# Fitting a minibinder to a Vogesella acetyltransferase

A lone tryptophan sits in a loop at this site on ribosomal protein S18-alanine N-acetyltransferase from Vogesella. The site also includes strands bearing hydrophobic and charged residues, and a loop rich in tyrosine and arginine.

The target sequence: MAELCRIVDVLAAADIANAEAASTTHPWSSTMYAESIEGQDQVFAYHAEQQQAIGFAVLLQVLDEAHLQNVFICQPWQRLGHGRQLLQQLMQHAAKQGASRMLLEVRESNLAARQLYLSCGFRETGQRKHYYRTDSGPREHAILMEAQL

The starting 93-residue minibinder: REVKVKNFSSPKFEVEEALFRRQYSSGNPSYRLFARLKMPDGTTINASLHVRDDDSDFDVSVHPRDYPISEEEEKEIKEFLEKFALAFLEKLR

Computed backbone of the complex, before any changes:
């Protein structure tokens, strides 16, 4: 059974960034992961039974809210249900830490992630117009989503 | 990289706790202000402000979304947080 493990060693940042770059289209940089590890964010690895990381997440708990700032499943493990399991464990973790809800932003075009979040009890609550950069062209809207914990 | 904000208030609400910090979104840096506000009726609500990574636009959200806030109150919260964020951005530049 896979489980969350808190990452506290800033030297892990490059490995996380490399895993994301191989797995997604808009990866965070190594510097961004290092700043999250050293700051108030909680950075998690999601480990399989063989101690391989299957995914990673960045969570910020501010006030009584949990903000899911990033989450991804490493490419070899995608489309196998791990995203839902990881998200459910993050929501349980945040609730145990006293958060009453979880919030996130997601690219409008990221239909797979939006469906995953809906299936876990999130609902769409609004948007931030022209929020995300694109490779070439106008910025893309962010869809705001929220779940009660 | 994080700046906690203290002792900031407006005549129409009080900032009980706030955090202004650098945030990343899709690989681009930005800034985000998280604020807990005490409204005149004693209710506590949360607000956040995002500064887009090119500094050309601010976006404000109020939570929980079922709190009965008027459009005028929401505008006032947005303007207040924007002034706050601009002051911090000038210090960082």

Every structure and binding outcome here comes from computation, not measurement. Each trial makes substitutions in the incumbent, the best binder so far.

## The binder's loops

Problem: Binder E2 rests against target Q40. What is the impact of E to G at position 2?

Solution: Predicted binding strength is about the same, so the incumbent stays. Glycine makes no steady contact, while binder L19 now meets target Q40. The glutamate appears dispensable.

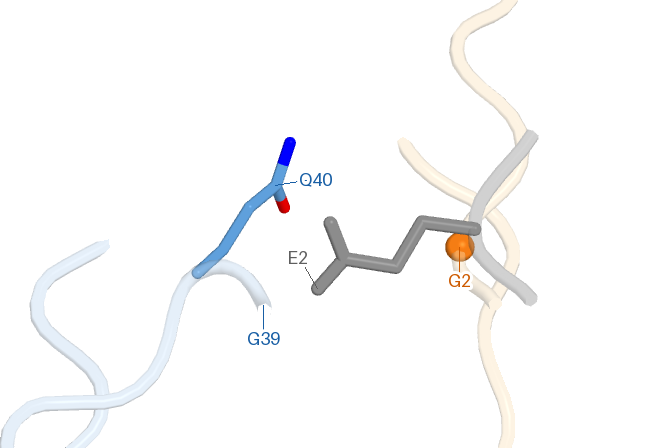
E to G at position 2 near target G39 and Q40, with the old side chain gray, the new residue orange and target residues blue. Only one of the repeated predictions is pictured each time, with dashes for its possible hydrogen bonds; a bond that most other predictions lack is treated as absent in the text.

Problem: Binder R65 lies against target T125. Does R to L at position 65 do anything to binding?

Solution: Not really: the prediction is neutral, and the incumbent stays. Leucine only grazes target E146, suggesting that the arginine's contact adds little.

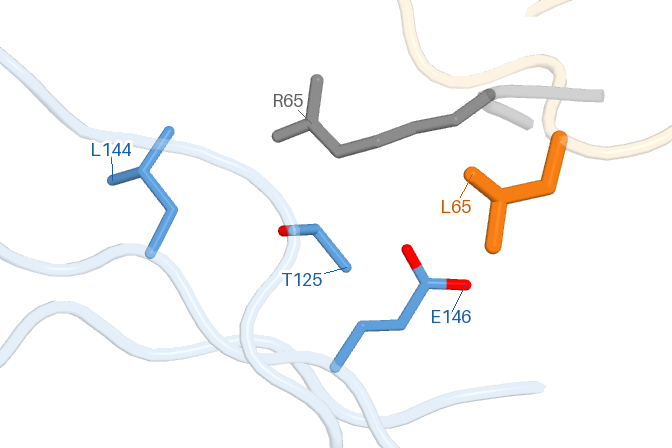
R to L at position 65, with target T125, L144 and E146.

Problem: Binder S26 hydrogen-bonds to target R107 and touches Y132. Would S to E at position 26 be a gain or a loss?

Solution: Neither, as modelled, so serine stays. Glutamate touches both target residues, forming a salt bridge with R107 and a hydrogen bond to its backbone. The cost of stripping water from the charge may offset these bonds.

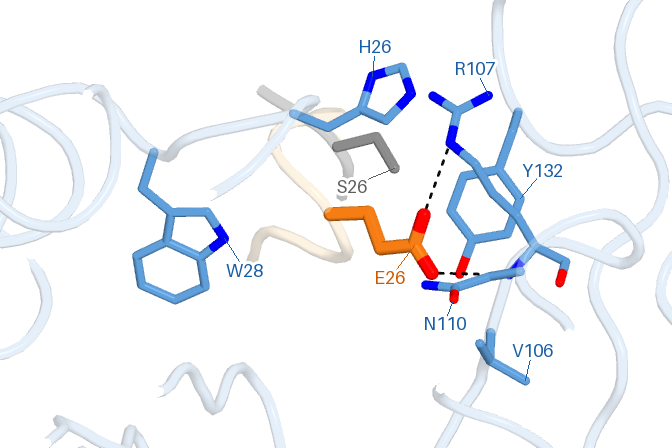
S to E at position 26, with target residues including R107 and Y132.

Problem: Binder R1 has no steady target contact. Would R to K at position 1 make a stronger or weaker candidate?

Solution: The two are predicted to be equivalent, and the incumbent stays. Lysine keeps the charge and likewise finds no lasting partner.

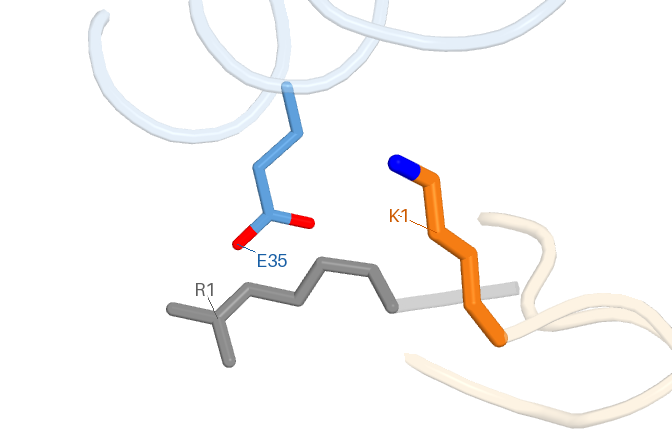
R to K at position 1, with target E35.

## The binder's third strand and its surroundings

Problem: Binder R32 bonds with target H67 and E105, binder N46 hydrogen-bonds to target D64 and E65, and binder P64 brushes target R101. Does combining R to L at position 32, N to D at position 46 and P to E at position 64 loosen the hold?

Solution: Yes, the predicted hold is greatly reduced, and the set is dropped. No reliable binding arrangement emerges. Losing a salt bridge and placing aspartate beside two acids could both hurt, but their effects cannot be separated here.

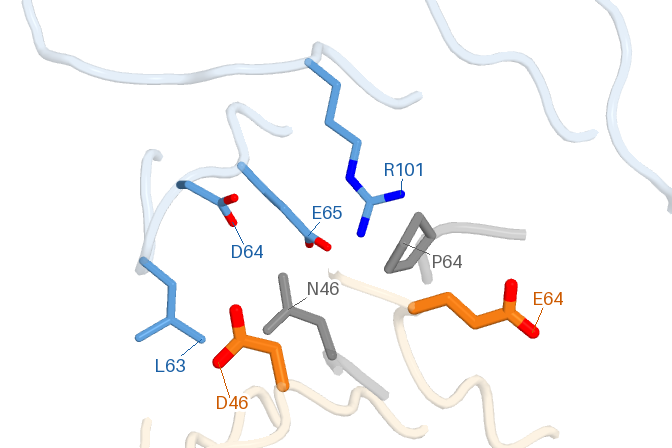
N to D at position 46 and P to E at position 64, with target L63, D64, E65 and R101.

Problem: Binder N28 touches and hydrogen-bonds to target R133. Does N to Q at position 28 reduce binding?

Solution: No, predicted binding increases greatly, making this the incumbent. Glutamine hydrogen-bonds to the backbone of target Y131 and R133 and lies against Y132, which also gains a bond from binder S25. One extra methylene probably lets the amide reach the loop's backbone.

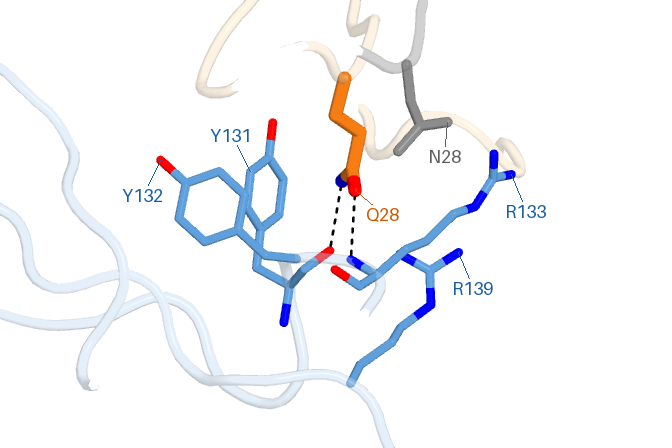
N to Q at position 28, with target Y131, Y132, R133 and R139.

Problem: Binder S26, Q28 and H63 hydrogen-bond to target R107, the tyrosine loop's backbone and R101, respectively. What is the impact of S to V at position 26, Q to L at position 28 and H to A at position 63?

Solution: Computed binding strength falls sharply, and the incumbent stays. The variant cannot be placed on the target with confidence. None of the new side chains can hydrogen-bond, a plausible cause that singles out no one substitution.

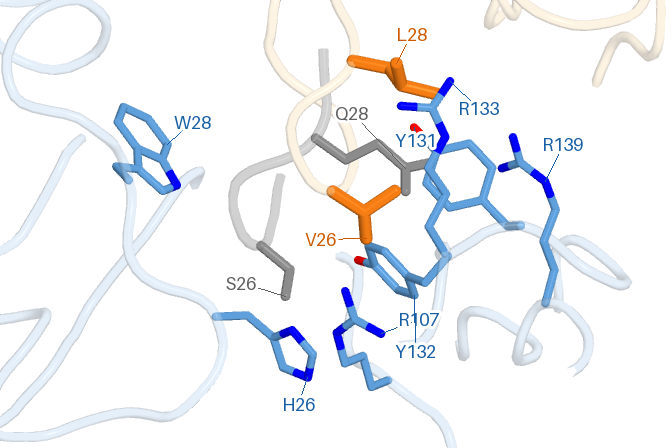
S to V at position 26 and Q to L at position 28, overlaid on the incumbent's pose, with target residues including R107, Y131 and R133.

Problem: Binder R32 forms a salt bridge with target E105 but lies near the positive target R128. Does R to E at position 32 affect binding?

Solution: Yes, it greatly weakens predicted binding, so arginine stays. Glutamate merely skims target Q69, and binder R22, Y24 and S25 each lose a contact. Pairing with target E105 seems to matter more than avoiding R128, consistent with the earlier set containing leucine here.

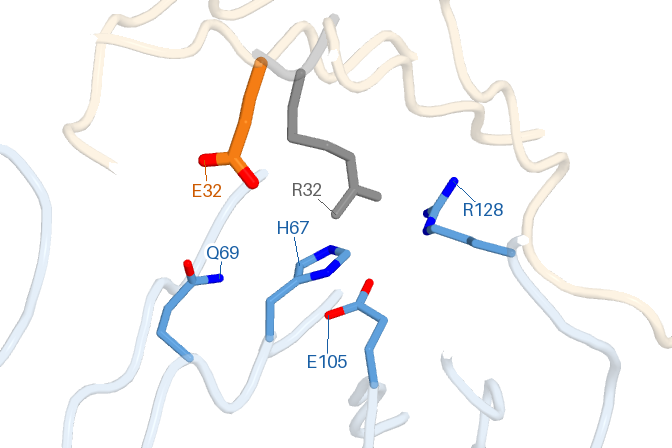
R to E at position 32, with target H67, Q69, E105 and R128.

## Around the aromatic residues

Problem: Binder Y24 nestles against target W28, M32 and E35, hydrogen-bonding to the last. Would Y to M at position 24 be a gain or a loss?

Solution: A large predicted loss, so tyrosine stays. Methionine touches only target M32, and binder Q28 loses part of its grip on the tyrosine loop. A flexible chain apparently cannot replace a broad ring tipped with a hydroxyl.

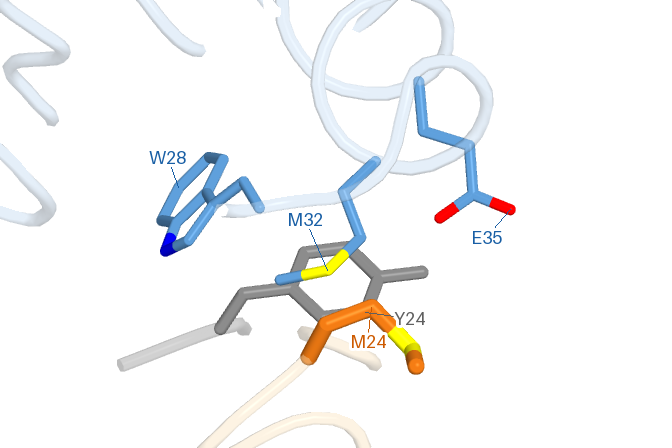
Y to M at position 24, with target W28, M32 and E35.

Problem: Binder Y24 meets target W28, M32 and E35; binder F34 covers target L60, V62 and H67; binder D53 pairs with target R133 and R139. Would Y to M at position 24, F to L at position 34 and D to N at position 53 make a stronger or weaker candidate?

Solution: Far weaker, by prediction, and the incumbent stays. The binder's placement becomes uncertain. Methionine alone is already damaging, so this says little about the other two substitutions.

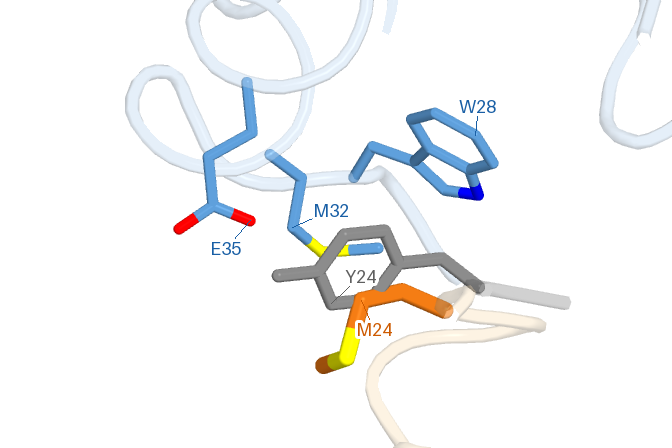
Y to M at position 24 in the triple variant, with target W28, M32 and E35.

Problem: Binder H50 touches target R128 and Y131, hydrogen-bonding to the latter. Does H to A at position 50 loosen the hold?

Solution: No, the modelled hold becomes firmer, and this variant becomes the incumbent. Alanine still touches target R128, while new hydrogen bonds link binder S25 to target E105 and binder R32 to target Y131. The smaller side chain may give its neighbours room to settle.

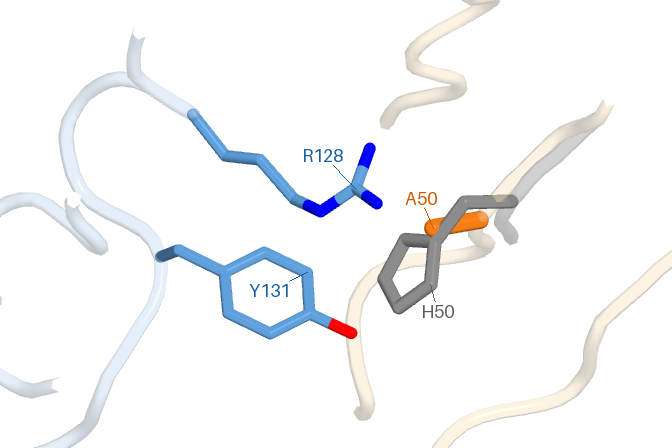
H to A at position 50, with target R128 and Y131.

## The target's strands and arginine loop

Problem: Binder F34 covers target L60, V62 and H67, binder S48 has no steady partner, and binder H63 touches target L103. Does combining F to Y at position 34, S to T at position 48 and H to T at position 63 reduce binding?

Solution: No, predicted binding increases, and all three join the incumbent. Binder Y34 keeps the ring's contacts, and T48 grazes target H67 and R128. Binder T63 still touches target L103 and adds a hydrogen bond to E65, while binder R65 gains a backbone bond with target E146. These bonds may help, but no substitution can claim the credit alone.

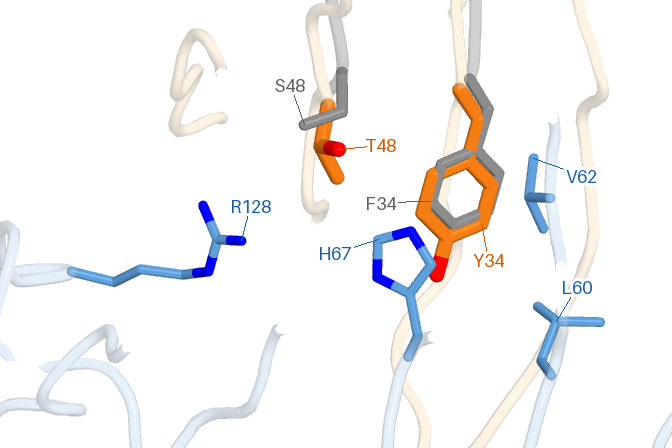
F to Y at position 34 and S to T at position 48, with target L60, V62, H67 and R128.

Problem: Binder S61 lightly brushes target R128 and L144. What is the impact of S to A at position 61?

Solution: Predicted binding strength is essentially unaffected, and serine stays. Alanine makes the same faint contacts, so the hydroxyl seems unimportant.

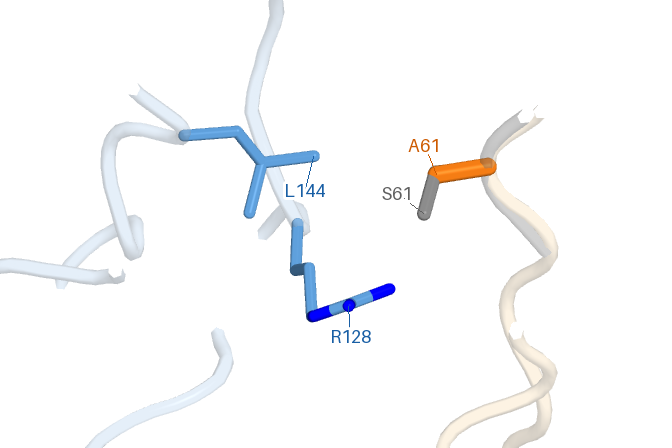
S to A at position 61, with target R128 and L144.

Problem: Binder D54 forms a salt bridge with target R139. Does D to T at position 54 do anything to binding?

Solution: Yes, it weakens predicted binding, so aspartate stays. Threonine finds no stable partner, and binder R52 shifts its hydrogen bond from the backbone of target H130 to that of K129. The charge pair probably helps anchor this binder loop.

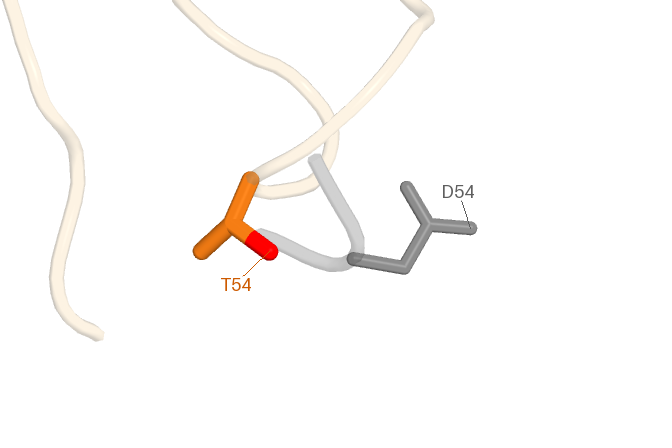
D to T at position 54, with the old binder overlaid on the new pose and no target residue near enough to draw.

Problem: Binder L19 leans on target V62. Would L to F at position 19 be a gain or a loss?

Solution: Neither, as computed, and leucine stays. Phenylalanine reaches target L63 as well as V62; the contacts do not explain why this brings no benefit.

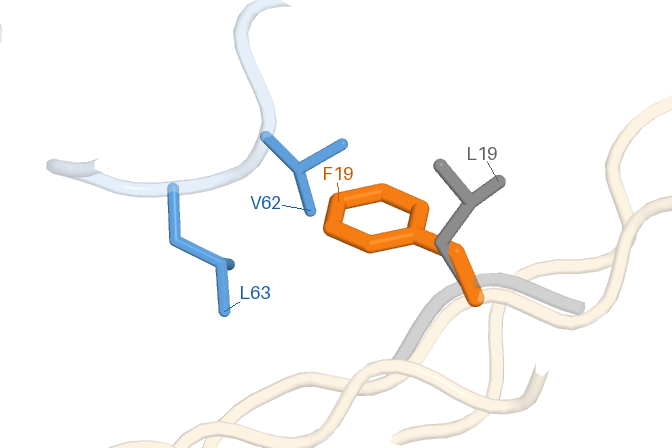
L to F at position 19, with target V62 and L63.

## The whole interface

The best design combines N to Q at position 28, F to Y at position 34, S to T at position 48, H to A at position 50 and H to T at position 63. It is predicted to bind far better than the start, with a confidently modelled interface.

Its sequence: REVKVKNFSSPKFEVEEALFRRQYSSGQPSYRLYARLKMPDGTTINATLAVRDDDSDFDVSVTPRDYPISEEEEKEIKEFLEKFALAFLEKLR

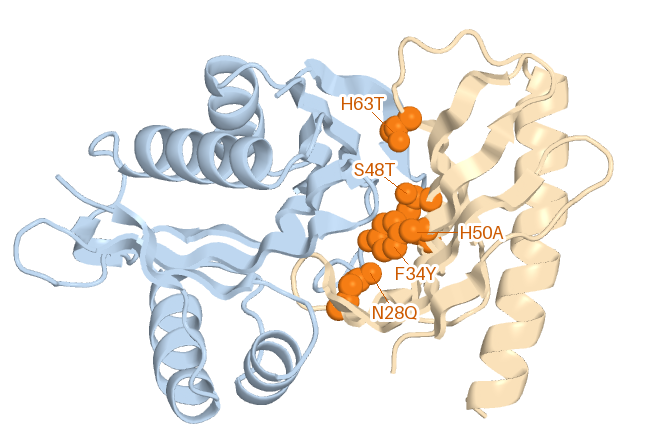
The final complex, with the target pale blue, the binder pale orange and the substituted side chains as orange spheres.

The predictions favor a binder with glutamine at 28 to reach the target's tyrosine loop, tyrosine at 24 against target W28, M32 and E35, and arginine at 32 paired with target E105. They also favor a small residue at 50 and an acid at 54 facing target R139. Tyrosine at 34 and threonines at 48 and 63 are supported only as a group.

They argue against reversing the charge at binder position 32, removing the ring at 24, neutralizing 54, or making 26, 28 and 63 nonpolar together. Binder positions 1, 2, 19, 26, 61 and 65 tolerate the single substitutions tried, without a predicted gain.